The target is human SET domain-containing protein 9 (SETD9), and the binder is a 119-residue nanobody, numbered sequentially along its chain rather than by an antibody scheme.

Target sequence: MPGRLLRGLWQRWRRYKYRFVPWIALNLSHNPRTLRYVPEESKDKVISDEDVLGTLLKVFQALFLNDFNKQSEILSMLPESVKSKYQDLLAVEHQGVKLLENRHQQQSTFKPEEILYKTLGFSVAQATSSLISAGKGVFVTKGLVPKGAVVSMYPGTVYQKYEPIFFQSIGNPFIFRCLDGVLIDGNDKGISKVVYRSCNGRDRLGPLKMSDSTWLTSEIHNPLAVGQYVNNCSNDRAANVCYQEFDVPAVFPIELKQYLPNIAYSYDKQSPLRCVVLVALRDINQGEELFSNYYTIVS

Starting nanobody: QVQLQESGGGLVQPGGSLRLSCAASGFTFSYQVMNWVRQAPEKGLEWVSSETSEGGDTFYKDSVKGRFTVSRDNAKNTLYLQMNSLKPEDAAQYYCAKHLIESEPFDYRGQGTQVTVSS

The site on SETD9 centres on a helical stretch from V194 to D203 and the following loop, which includes R204, L205, G206 and P207. Target residues S76 to K83, S213, I254, Y267 and K269 extend this surface. All structures and binding outcomes here are computed, and none comes from an assay. Each candidate is compared with the baseline, the best design up to that point.

## Candidate 1: S50D/S53F

Say we build S50D/S53F into the binder's CDR2. Gain, loss, or no real change in binding?

Prediction: A large loss. In the baseline, S50 grazes target L205 and G206, while S53 hydrogen-bonds to target Y267 and rests against it. The candidate has no reliable pose. A charge beside the nonpolar L205 may be costly, but the two swaps cannot be separated. Neither is kept.

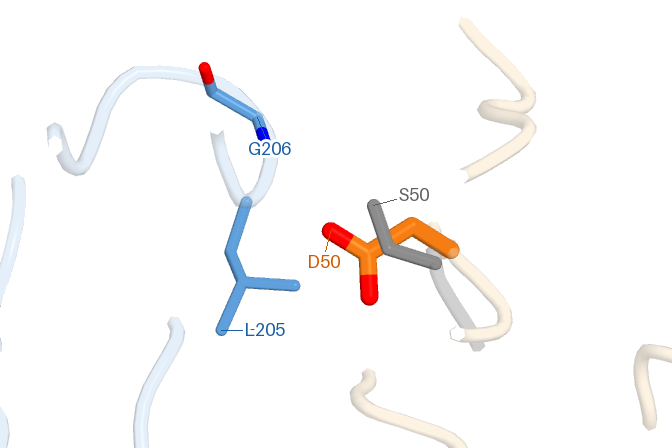
S50D beside target L205 and G206, with the old side chain gray, the new one orange and target residues blue. These views use one predicted model apiece and draw its polar contacts as dashes; a bond that most other predictions lack is treated as absent in the text.

## Candidate 2: Y31K/H99D

Would Y31K/H99D be a gain or a loss for binding?

Prediction: Neither, so the baseline stays. In CDR1, K31 leans on target Y267, which Y31 only brushes. In CDR3, D99 gives up most of the histidine's contact with target G201 and R202. Hydrogen bonds also shift elsewhere, and the gains and losses may cancel.

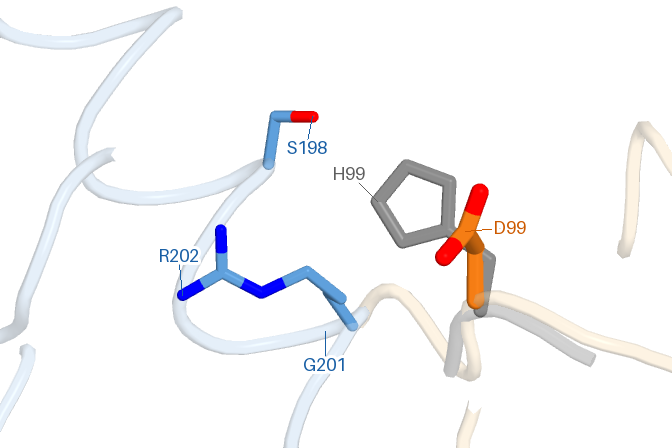
H99D with target S198, G201 and R202.

## Candidate 3: V33Q

How does V33Q change binding?

Prediction: It erodes binding severely and is dropped. V33, in CDR1, sits against target D203 and L205. With glutamine there, no convincing complex emerges, which suggests that a longer polar side chain does not fit.

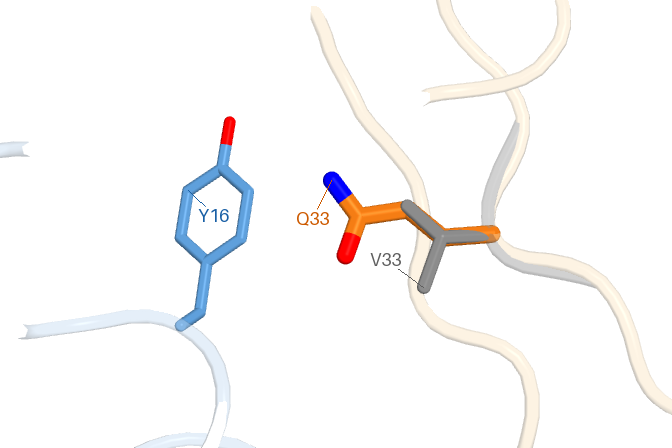
V33Q with target Y16, the old binder overlaid on the new pose.

## Candidate 4: S50A/H99Y

A colleague thinks S50A/H99Y binds more poorly than the baseline. Is that so?

Prediction: No, it is expected to bind more strongly. H99 contacts target G201 and R202, whereas Y99 lies along G201, R204 and G206 and hydrogen-bonds to the G206 backbone. Tyrosine's ring and hydroxyl seem well suited to this glycine-rich stretch. A50, like the serine, only skims target L205, and binder E54 and E104 gain contacts with target Y267 and R204, respectively. Neither swap can be credited alone, and both enter the baseline.

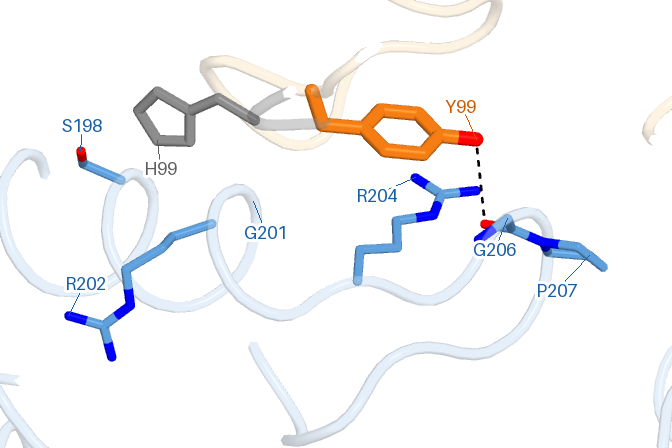
H99Y with target G201, R202, R204 and G206.

## Candidate 5: V33S

Would V33S make the binder better?

Prediction: Probably not; it looks unchanged and is not kept. Serine retains the baseline valine's backbone hydrogen bond with target R202 and its contact with D203, but no longer reaches L205. Nearby, binder S30 and Y31 gain backbone hydrogen bonds to target Y267 as S53 loses one.

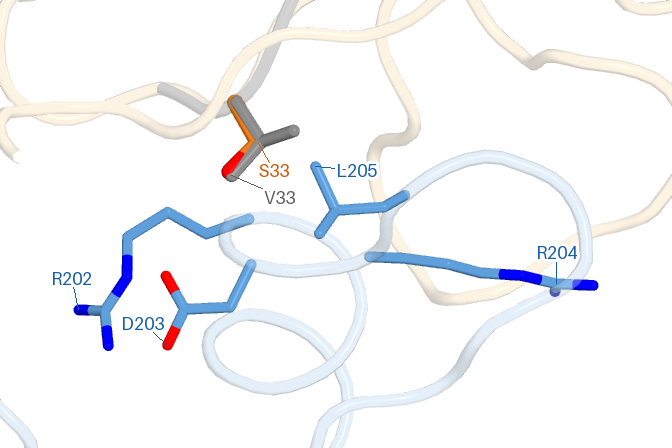
V33S with target R202, D203, R204 and L205.

## Candidate 6: I101W

What consequence does I101W have for binding?

Prediction: Essentially none, and the baseline stands. Isoleucine and tryptophan both rest on target R197 from this CDR3 position. There appears to be room for the large ring, but it finds no additional partner.

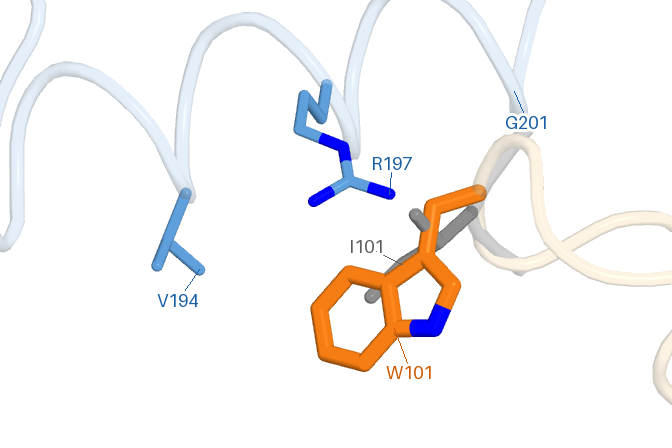
I101W with target V194, R197 and G201.

## Candidate 7: V33A

Suppose we introduce V33A. Does binding rise, fall or stay level?

Prediction: It rises, and V33A joins the baseline. Alanine keeps the backbone bond with target R202 and the contact with D203. It lets go of target L205, but binder A50 now settles against that leucine. A small side chain may allow closer seating, although position 33's own contacts do not explain why alanine outdoes serine.

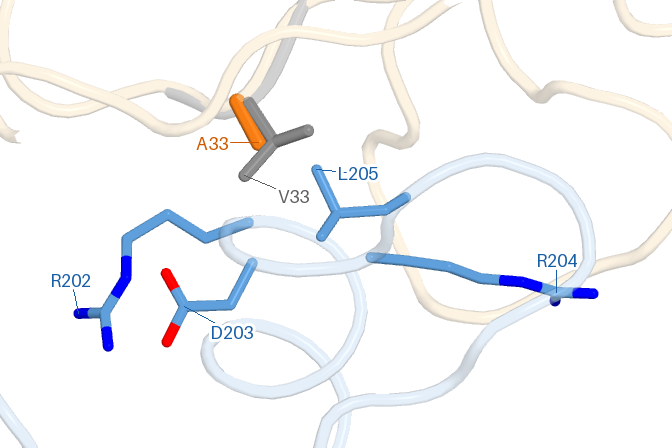
V33A with target R202, D203, R204 and L205.

## Candidate 8: A50M

Would A50M be a gain or a loss for binding to SETD9?

Prediction: A large loss, so A50 stays. Alanine fits against target L205, whereas the methionine candidate has no dependable pose. Both side chains are nonpolar, so lack of room is the likely cause.

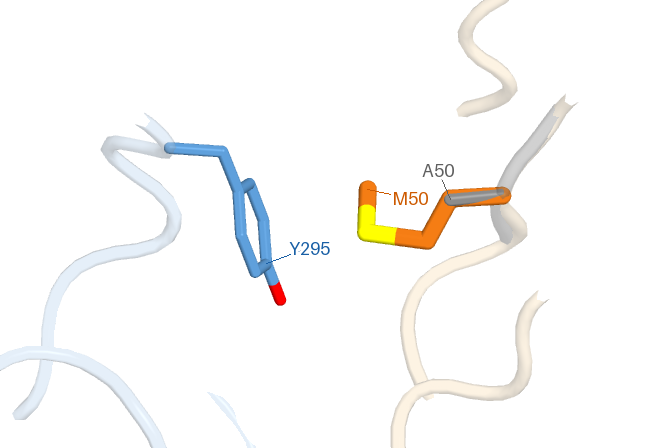
A50M with target Y295, the old binder overlaid on the new pose.

## Candidate 9: E102D

Briefly, what does E102D do to binding?

Prediction: It boosts binding and is carried forward. In the baseline, E102 of CDR3 lies against target R197, forms a salt bridge with it and hydrogen-bonds to target N200 and S213. Aspartate keeps all of this and also packs against N200. One methylene shorter, it may hold the same charge more snugly, with less flexibility to lose.

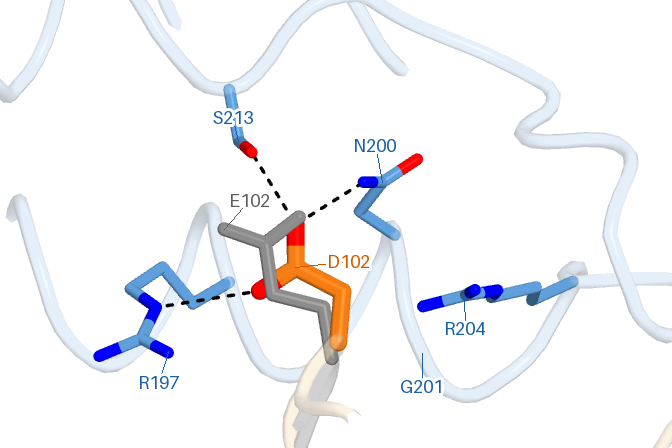
E102D with target R197, N200 and S213.

## Candidate 10: S53M/L100H

Is a colleague justified in expecting S53M/L100H to bind more poorly than the baseline?

Prediction: No, modelled binding is comparable. S53 has no stable partner in this baseline, while M53 reaches target R202, D203 and Y267. In CDR3, L100 brushes target R197 and S198, and H100 only S198. Binder D62 and K65 each lose a hydrogen bond to the target backbone, perhaps offsetting the new packing. Neither swap is kept.

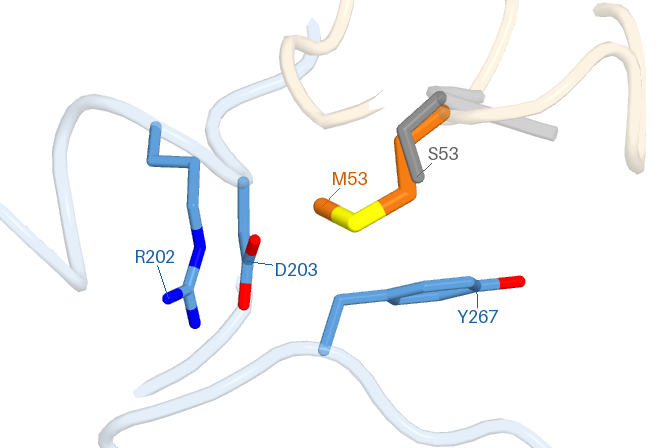
S53M with target R202, D203 and Y267.

## Candidate 11: S30F/I101M

Would S30F/I101M improve the binder?

Prediction: Probably not; it looks about the same and is set aside. In CDR1, F30 loses the serine's faint contact with target Y267. M101 trades isoleucine's packing against target R197 for V194 and S198, and its backbone hydrogen-bonds to R197. Binder Y99 meanwhile loses a hydrogen bond to target R204, so contacts seem merely redistributed.

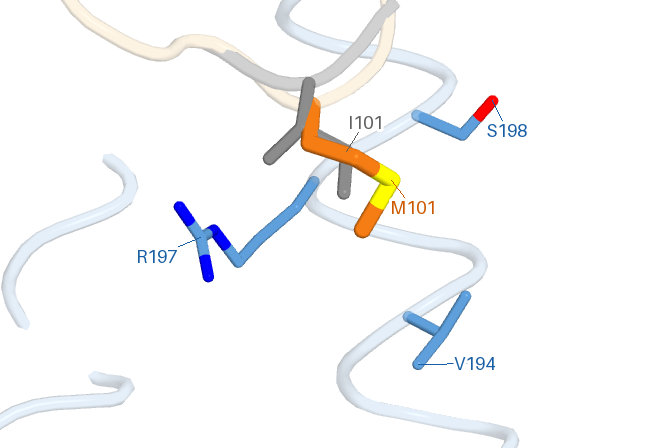
I101M with target V194, R197 and S198.

## Candidate 12: L100T/I101L

What effect does L100T/I101L have on binding?

Prediction: Binding becomes stronger, and both swaps enter the baseline. T100, like the leucine, only grazes target R197 and S198. L101 covers both, where isoleucine rests on R197 alone. Leucine's shape may suit this helix better, but the swaps come together, and binder D62 and Y99 each lose a hydrogen bond, so the contacts explain the result only partly.

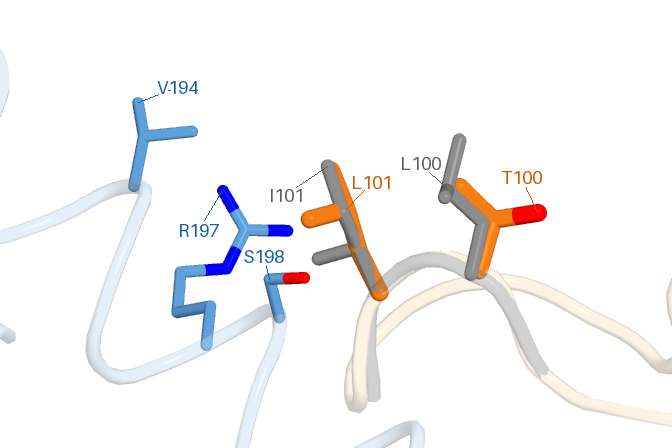
L100T/I101L with target V194, R197 and S198.

## Candidate 13: A33D

Say we put A33D into the binder. Gain, loss, or no real change?

Prediction: A large loss, so A33 stays. Alanine shares a backbone hydrogen bond with target R202 and sits against D203, while the aspartate candidate cannot be placed with confidence. Its carboxylate would plausibly crowd and repel D203.

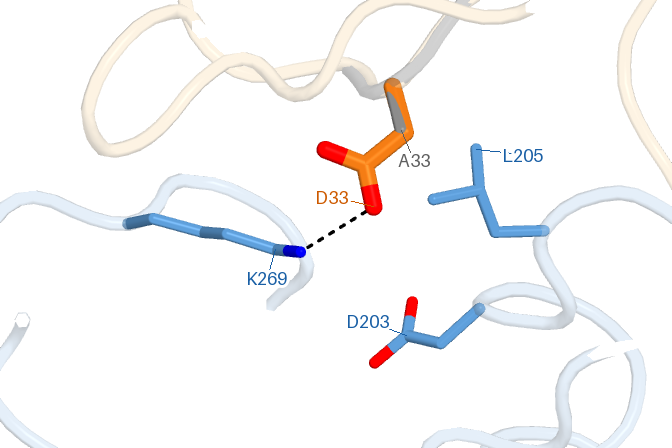
A33D with target D203, L205 and K269, the old binder overlaid on the new pose.

## Candidate 14: L101Q

Is L101Q a gain or a loss for binding?

Prediction: Probably a loss, and L101 stays. Glutamine keeps leucine's contact with target R197 but not S198. Binder Y99 and D102 also lose hydrogen bonds to the backbones of target G206 and R197, respectively. A polar side chain here may seat CDR3 less securely.

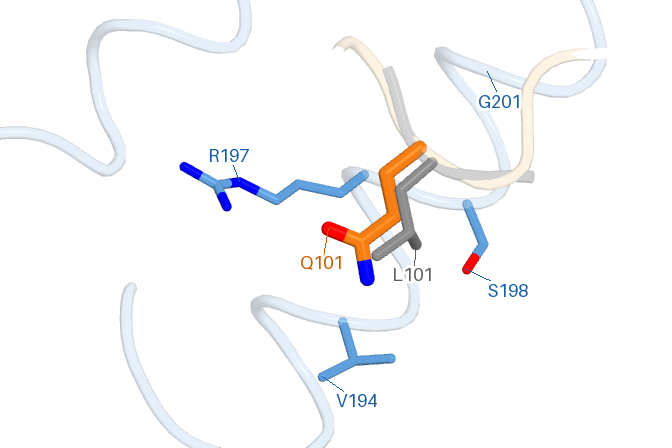
L101Q with target V194, R197, S198 and G201.

## What SETD9 wants from a binder

The best design is candidate 12, which carries V33A/S50A/H99Y/L100T/I101L/E102D and is predicted to bind far better than the start.

Final sequence: QVQLQESGGGLVQPGGSLRLSCAASGFTFSYQAMNWVRQAPEKGLEWVSAETSEGGDTFYKDSVKGRFTVSRDNAKNTLYLQMNSLKPEDAAQYYCAKYTLDSEPFDYRGQGTQVTVSS

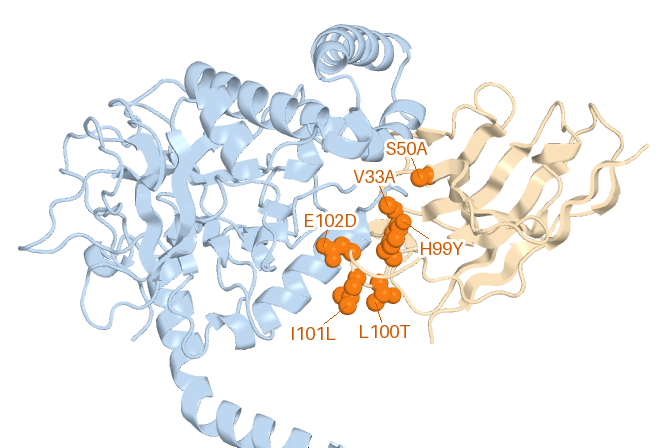
The whole final complex, with the target pale blue, the binder pale orange and side chains that differ from the start as orange spheres.

In the binder's CDR3, the predictions favor a short acid at 102 to engage target R197, N200 and S213. They also favor tyrosine at 99, along target G201 to G206, and a nonpolar residue at 101, preferably leucine, although the gains with Y99 and L101 each come with a second swap. At 33 and 50 they favor alanine, against target D203 and L205, respectively.

Several unvaried binder residues support the modelled interface. W47 and F59 lay aromatic rings on target M77, with W47 also covering G206 and P207 and F59 covering L205 and I254, while D62 forms a salt bridge with target K83.

The predictions argue against glutamine or aspartate at 33, bulk and possibly charge at 50, and probably glutamine at 101. Candidates carrying the larger F30, M53 or W101 show no computed benefit, so close fit appears to matter more than added size.